Researcher: A glycine sits just past the end of a helix in the target, the bacillithiol system redox-active protein YtxJ from Flavobacteriales. The binder is a nanobody, numbered sequentially along its chain.

Target: MKWLEINSKDFVNQLLENSCSSHQLIFKHSTRCSISSMALRRAEDNLPIGNLSANYLDLIAYRDVSNYIAELTGVTHQSPQVILIRNKEVIYHASHGSMDWKEIENLCVN

Starting nanobody: QVQLQESGGGLVQPGGSLRLSCAASGTGASGRSAGWYRQAPGKERELVASIYLNGRTDYAESVEGRFTISRDNVKNTLYLQMNSLKPEDTAMYYCRDRISQSWGQGTQVTVSS

Structure prediction before any mutation:
């Protein structure tokens, strides 16, 4: 299972279009934060999940794209953070220790 | 290409109500993350109301409690319900899709005795 890297606003726009065909996970990660690194490792332990595309955002490198995601989605920025999108709607988000990979998997079944 | 068409403007007395619509068409358009703006003569466009992908809404202080933004994702249509209208609300009203950054042509709202 490969992470796709989010590196532009155009990538985010394409991700939203792709969400009409599959679940799209956005994982916001700060490479300078141990809590974020632990959350990334936990995410990797739970992937792949069927019918889910995993997309990774490096917050240090792409702060402008992170801001765009927050503005577009209405989900206040946190680090680390996951946002799950289907049919151009936010169906789940969580940050830090509140990430629930069983719930994410259950949402992706349907 | 996203195209936006506003409608529902008109002349109304102070205290009255209007409901604006913004129909989105074209590839990729949805109006799901979008806003309503207004521009009075000689002034810059100002944001009036926003709606986001997660359904959260925000309003300019001058209209909060009087205006309500909403959307119909099946019809790809954005709405602005305007209640308790004041002469200061007179302006050309525009919708903007946040993804495509497209603007509509506008619909005029005039609040006058």
């Amino acid at each position: 299972m490969k992470w796709l890297e989010i590196n532009s606003k155009d990538f985010v726009n394409q991700l939203l279009e792709n969400s009409c065909s599959s679940h799209q996970l956005i994982f916001k990660h700060s490479t300078r934060c141990s809590i974020s690194s632990m959350a990334l490792r936990r995410a990797e332990d739970n992937l792949p999940i069927g019918n889910l595309s995993a997309n990774y955002l490096d917050l240090i490198a792409y702060r402008d794209v992170s801001n765009y995601i927050a503005e577009l989605t209405g989900v206040t920025h946190q680090s680390p953070q996951v946002i799950l999108i289907r049919n151009k709607e936010v169906i789940y988000h969580a940050s830090h220790g509140s990430m629930d990979w069983k719930e994410i998997e259950n949402l992706c079944v349907n | 290409q996203v195209q936006l068409q506003e409608s529902g403007g008109g002349l109304v007395q102070p205290g009255g109500s209007l409901r604006l619509s913004c129909a989105a068409s074209g590839t990729g358009a949805s109006g799901r993350s979008a806003g309503w703006y207004r521009q009075a003569p000689g002034k810059e466009r100002e944001l009036v109301a926003s709606i986001y992908l997660n359904g959260r809404t925000d309003y300019a202080e001058s209209v909060e409690g009087r205006f309500t933004i909403s959307r119909d994702n099946v019809k790809n249509t954005l709405y602005l319900q305007m209640n308790s209208l004041k002469p200061e609300d007179t302006a050309m009203y525009y919708c903007r899709d946040r993804i495509s950054q497209s603007w509509g042509q506008g619909t005029q709202v005039t609040v006058s005795s």

Modeller: That glycine is target G74, and the nanobody's CDR2 lies against it, with CDR1 and CDR3 touching nearby. All structures and binding effects here are inferred by computation, not observed. Each mutant is compared with the running best, and replacements always refer to the binder.

Researcher: Take N54Y/I99V. N54 hydrogen-bonds to the backbone of target T73 and G74 and also touches V75 and V90; I99 rests on N13, L16 and L72. Does this make the binder less effective?

Modeller: Yes, far less, by prediction. No reliable pose emerges. Tyrosine may be too bulky beside that loop, though the replacements aren't tested separately.

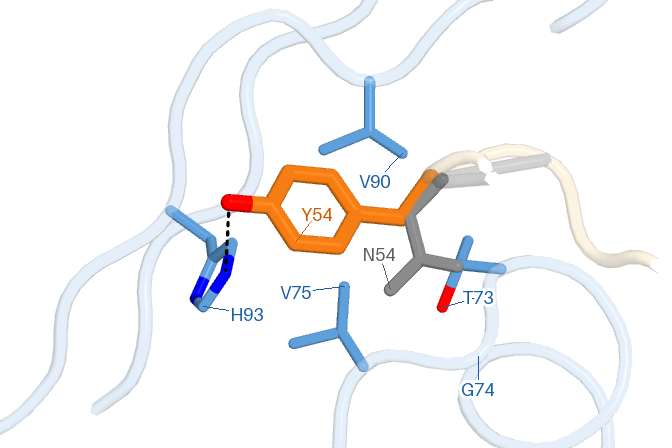
N54Y beside target T73, G74 and V90, with the old side chain gray, the new orange and the target blue. Here and below, any dashes link polar atoms that lie close in one sampled model; a bond that most other predictions lack is treated as absent in the text.

Researcher: Would R98Y/I99V hurt the grip? R98 only grazes target Y68, E71 and L72, while I99 lies on N13, L16 and L72.

Modeller: Yes, predicted binding weakens greatly, leaving no trustworthy pose. R98's faint contacts don't explain so large a loss.

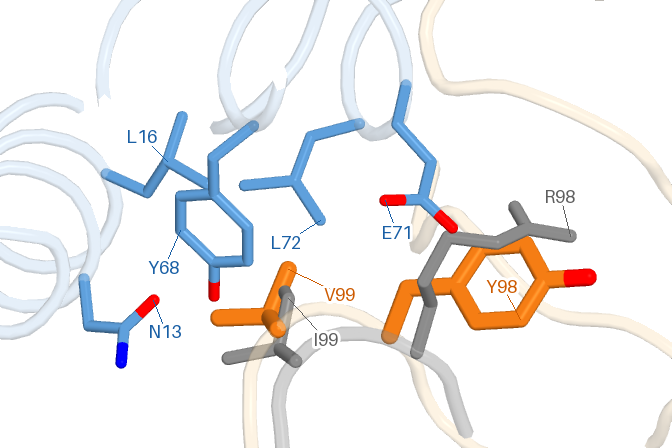
R98Y and I99V with target N13, L16, Y68, E71 and L72.

Researcher: S33 and R56 touch target L72 and G74 respectively, hydrogen-bonding to their backbones. With S33G/R56Q, which way would binding move?

Modeller: Sharply downward, most likely, and the placement becomes uncertain. Glycine lacks serine's hydroxyl and glutamine is shorter than arginine, so either bond could be lost.

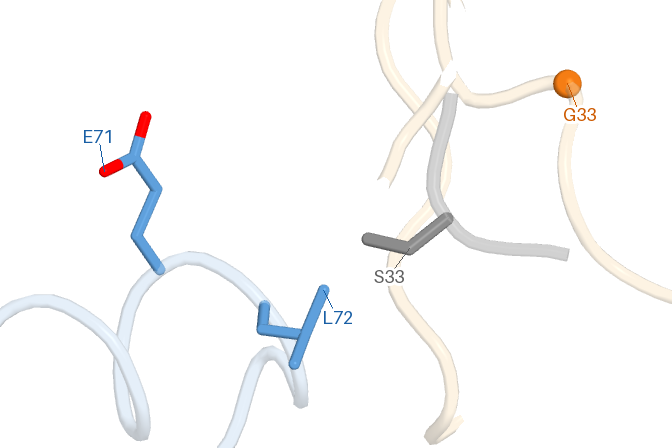
S33G, laid onto the earlier pose, near target E71 and L72.

Researcher: Neither G31 nor Q101 steadily touches the target. True or false: G31L/Q101E would boost affinity.

Modeller: True, predicted affinity rises, and this becomes the running best. L31 stays unengaged, E101 brushes target K9, and binder G28 loses its backbone bond to target K88. Attraction between glutamate and lysine may help, although leucine could also stiffen CDR1.

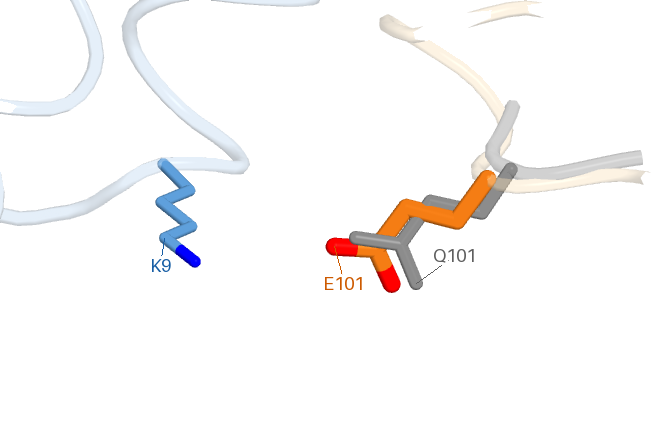
Q101E near target K9.

Researcher: N54 still bonds to the backbone of target T73 and G74 and touches V90; I99 still meets N13, L16 and L72. Is N54T/I99V likely to strengthen binding?

Modeller: Yes, the prediction improves, so the running best now carries G31L/N54T/I99V/Q101E. T54 keeps the backbone pairing with target T73, bonds additionally to that backbone and rests on V90. V99 retains only N13, while binder L53 gains a backbone bond to target V90. Compact threonine may seat CDR2 better, but the credit can't be divided. Since I99V is tolerated here, suspicion for the earlier losses shifts toward N54Y and R98Y.

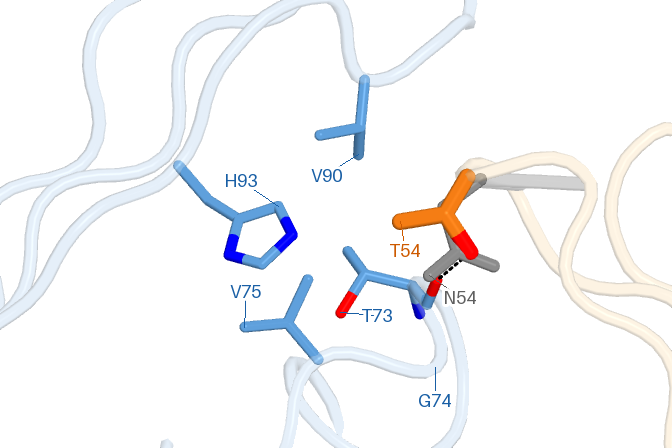
N54T with target T73, G74 and V90.

Researcher: G28 grazes target E17, and E101 now forms a salt bridge with target K9. Does G28Y/E101Y make the binder less effective?

Modeller: Yes, it is predicted to. Y28 lies against E17, but Y101 only skims K9 and Y68. The added packing probably doesn't repay the lost charge pair.

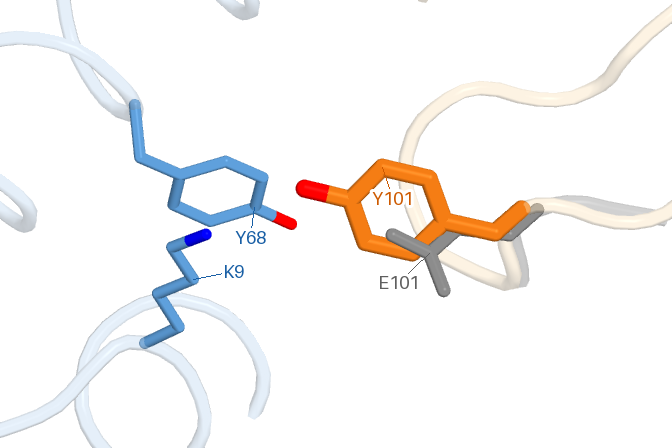
E101Y near target K9 and Y68.

Researcher: R32 bonds to the backbone of target N87 and leans on K88; R56 bonds to G74. Would R32Y/R56N hurt the grip?

Modeller: Yes, severely in the model. Y32 touches K88 and E89 without the hydrogen bond, and N56 has no lasting contact. Arginine's long reach and hydrogen-bond donors seem suited to these backbone sites.

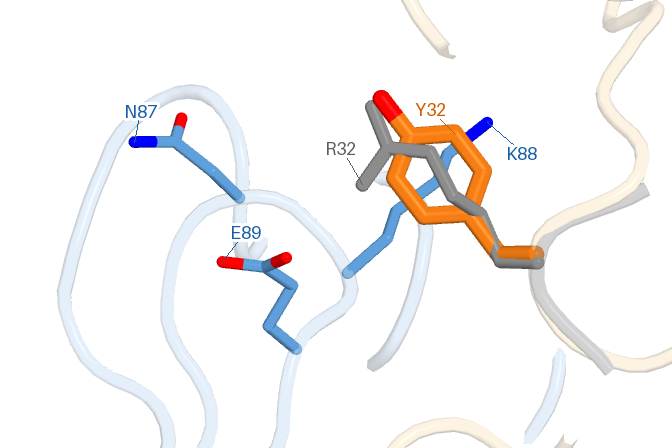
R32Y with target N87, K88 and E89.

Researcher: T54 holds target T73 and V90, and E101 pairs with K9. If the running best acquires T54W/E101A, where does binding go?

Modeller: Steeply down, the prediction says, with no dependable pose. Tryptophan may crowd the loop, as tyrosine might have, and alanine cannot form the salt bridge.

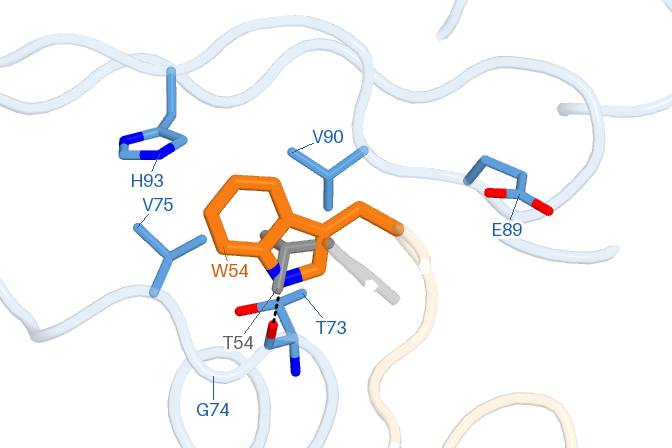
T54W with target T73, G74, V90 and H93.

Researcher: L53 nestles against target L16, L72 and T73, pairing its backbone with L72 and V90. R98 grazes Y68, E71 and L72. True or false: L53V/R98N would boost affinity.

Modeller: False; predicted affinity falls a long way, and the pose is unresolved. Valine may be too short for that hydrophobic patch, although R98N could contribute.

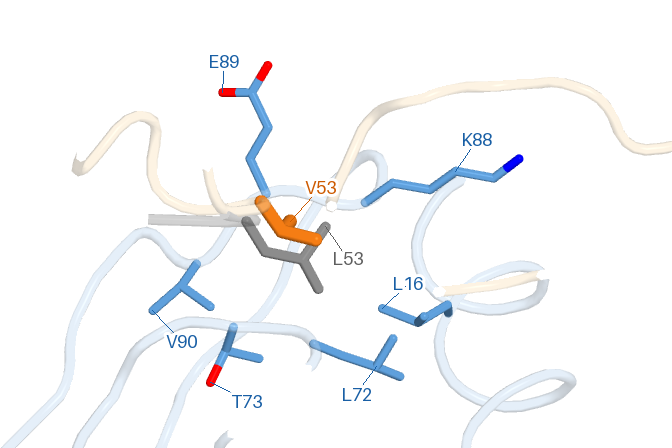
L53V among target L16, L72, T73 and V90.

Researcher: Is R56G/E101L likely to strengthen binding? R56 bonds to target G74, and E101 bridges to K9.

Modeller: No, it probably weakens it greatly, and no convincing complex forms. Neither new residue can supply the old side chain's polar interaction.

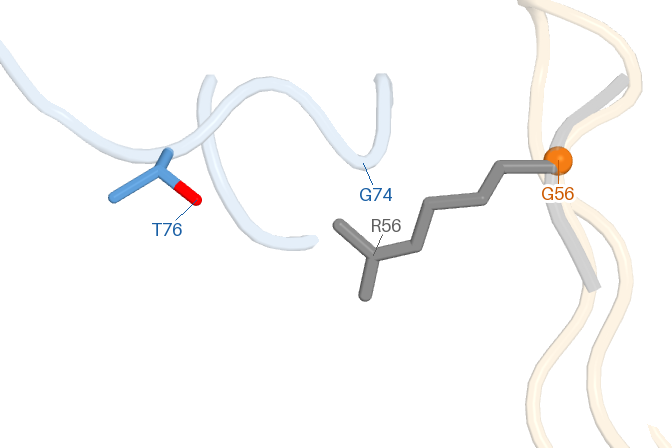
R56G, laid onto the earlier pose, near target G74 and T76.

Researcher: Y52 covers target T73 and G74, next to R56's bond with G74. Does Y52R/R56W make the binder less effective?

Modeller: Yes, much less in the prediction. R52 keeps those contacts and bonds to target E71's backbone, and binder R98 settles on L72. But W56 hardly reaches G74, and L53 loses its bond to V90. Swapping the aromatic and the arginine apparently unseats CDR2.

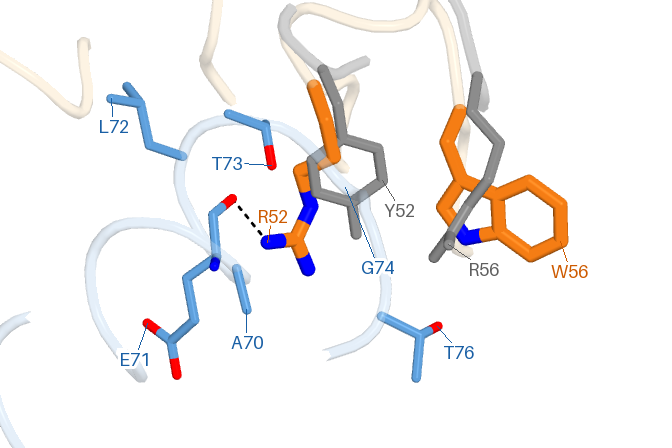
Y52R and R56W with target E71, T73 and G74.

Researcher: Would R32Q/Y52H hurt the grip? R32 engages target N87 and K88; Y52 lies over T73 and G74.

Modeller: Yes, modelled binding drops sharply. Q32 keeps K88 but loses the N87 bond. H52 keeps its packing and bonds to E71's backbone, while L53 trades its backbone bond with V90 for one with T73. Again, a new bond to E71 seems not to offset losses elsewhere.

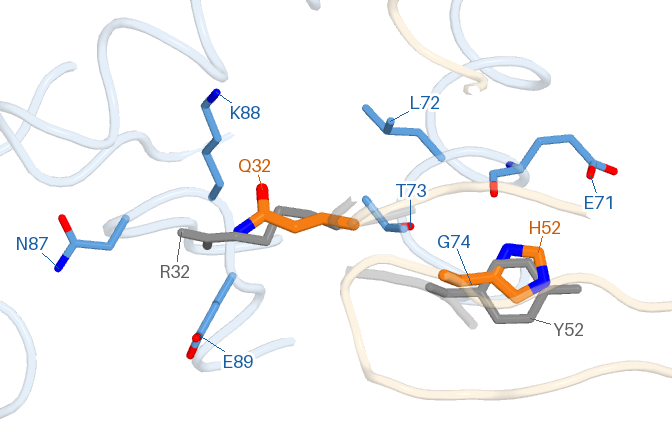
R32Q and Y52H with target E71, T73, G74, N87 and K88.

Researcher: L53 sits on target L16, L72 and T73, and R56 holds G74. With L53W/R56D, which way would binding move?

Modeller: Far downward, most likely, without a credible pose. Tryptophan may overfill leucine's space, and aspartate cannot donate a hydrogen bond to a backbone carbonyl.

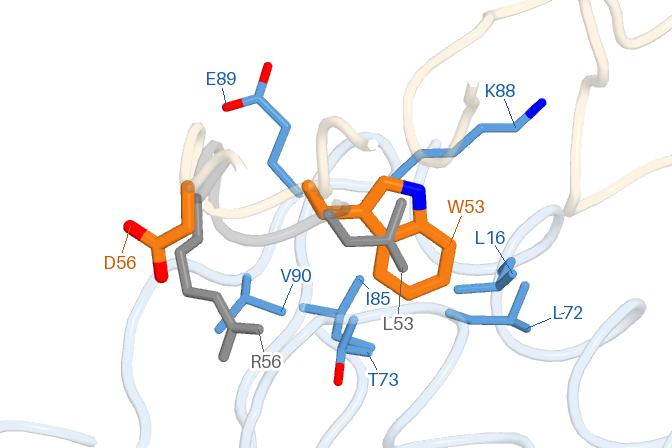
L53W and R56D with target L16, L72, T73 and V90.

Researcher: Y52 and L53 together cover target L16 and L72 through G74. True or false: Y52W/L53F would boost affinity.

Modeller: False; computed affinity falls steeply, and the binder has no reliable placement. Enlarging both neighbours may hold CDR2 too far away for backbone pairing.

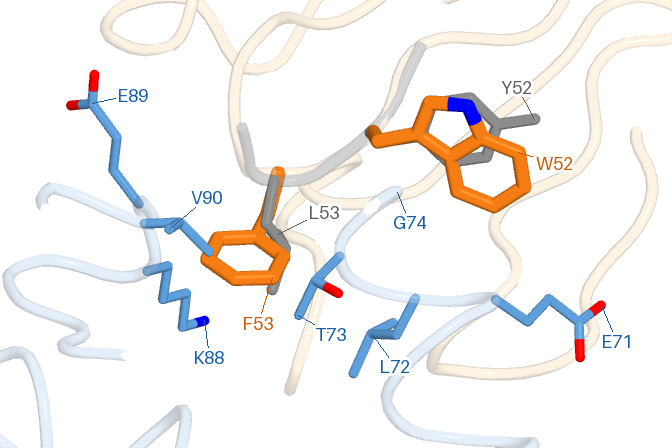
Y52W and L53F, laid onto the earlier pose, with target L72, T73, G74 and V90.

Researcher: S30 brushes target K88, and L53 contacts L16, L72, T73 and V90. Is S30L/L53I likely to strengthen binding?

Modeller: No, it probably weakens it. L30 makes no steady contact. I53 keeps the packing and adds target E89 but loses the V90 bond. Binder G28 and A29 gain backbone bonds to target K88 and E17, and V99 reaches L72, yet these don't compensate. Isoleucine's branching near the backbone may disturb the fit.

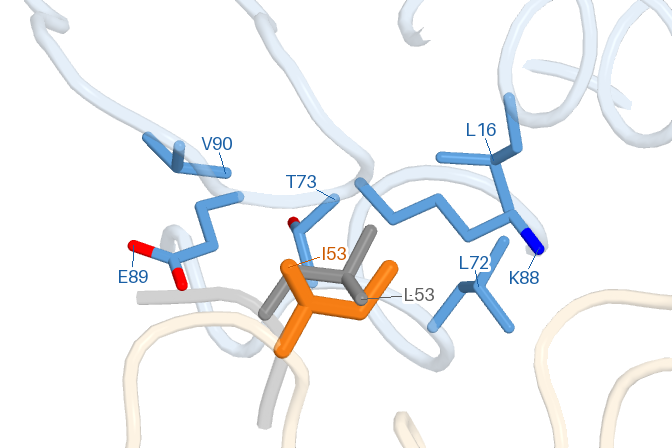
L53I among target L16, L72, T73, E89 and V90.

Researcher: Y52 rests on target T73 and G74, and R56 bonds to G74. Does Y52I/R56K make the binder less effective?

Modeller: Yes, far less by prediction, with the pose in doubt. Lysine preserves the charge, so either arginine's particular geometry or tyrosine's flat ring may be what is missed.

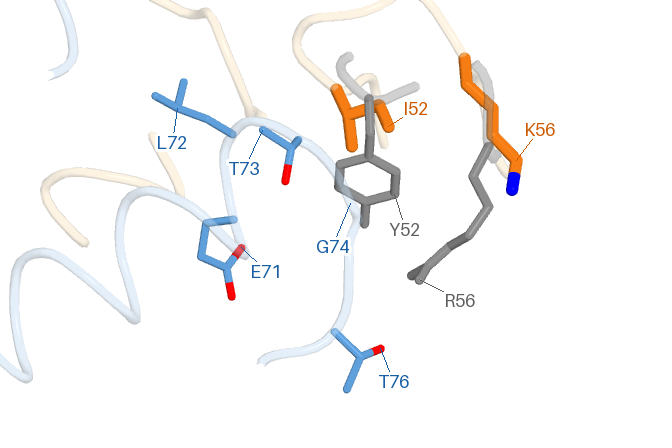
Y52I and R56K with target E71, T73, G74 and T76.

Researcher: T54 bonds to target T73 and touches V90; V99 touches N13. Would T54I/V99I hurt the grip?

Modeller: Yes, predicted binding weakens. I54 keeps the backbone pairing and meets G74 and V90, but loses the side-chain bond to T73. I99 shifts to L16 and L72. Extra hydrophobic contact apparently doesn't make up for threonine's hydroxyl.

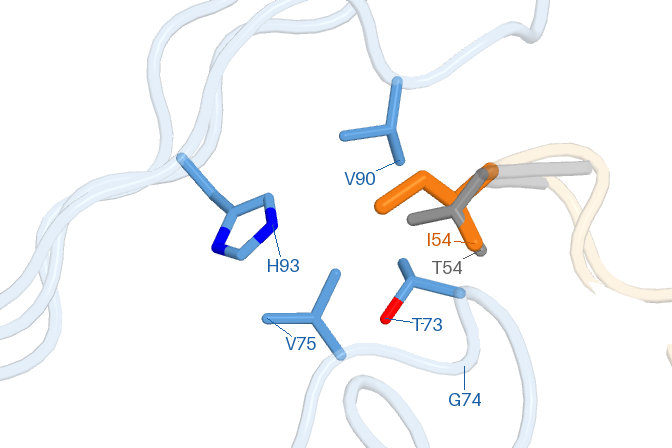
T54I with target T73, G74 and V90.

Researcher: L53 and T54 pair their backbones with target L72, T73 and V90, and L53 also covers L16. Where would L53G/T54D take binding?

Modeller: Far down, the model suggests, with no settled pose. Glycine removes the hydrophobic side chain, and aspartate may put a charge against backbone carbonyls.

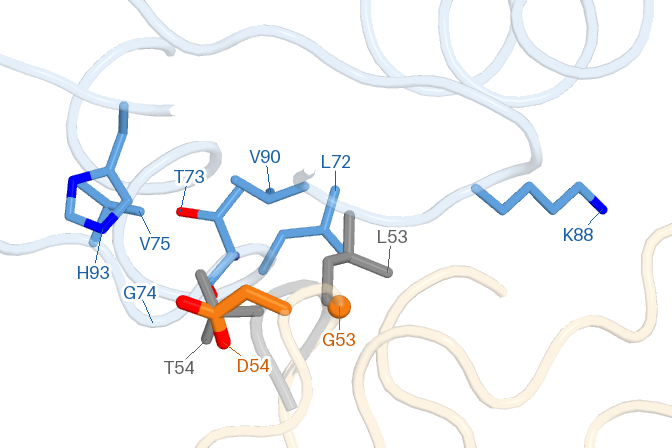
L53G and T54D, laid onto the earlier pose, with target L72, T73, G74 and V90.

Researcher: Which design is best overall?

Modeller: G31L/N54T/I99V/Q101E, predicted to bind far better than the start, with a confidently modelled interface.

Its sequence: QVQLQESGGGLVQPGGSLRLSCAASGTGASLRSAGWYRQAPGKERELVASIYLTGRTDYAESVEGRFTISRDNVKNTLYLQMNSLKPEDTAMYYCRDRVSESWGQGTQVTVSS

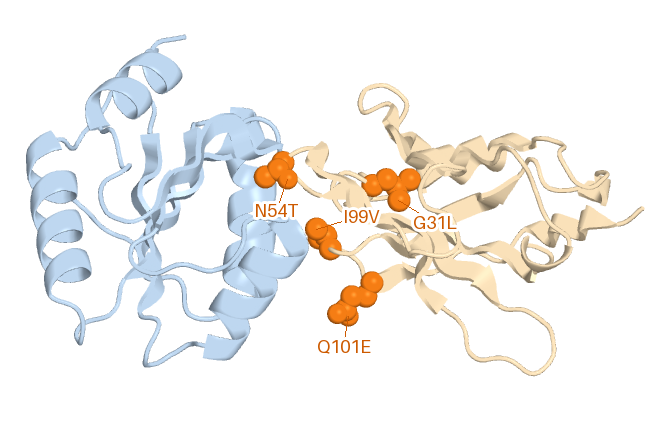
The final complex, target pale blue and binder pale orange, with changed side chains as orange spheres.

Researcher: What does this target want from a binder?

Modeller: The predictions favor a CDR2 fitted closely to the target's backbone at L72 through G74 and at V90. That means tyrosine at binder position 52 over T73 and G74, leucine at 53 against L16 and L72, a small hydroxyl-bearing threonine at 54, and arginine at 56 reaching G74. Around that core, they favor binder R32 and S33 bonding to the backbone of target N87 and L72, a modest hydrophobic residue at 99 by N13, and glutamate at 101 opposite K9.

They disfavor bulky rings at 53 or 54, shrinking 53, replacing the arginines at 32, 56 or 98, and trading hydrogen bonds or the salt bridge for extra packing. Because the replacements came in pairs, each single-position preference remains an inference.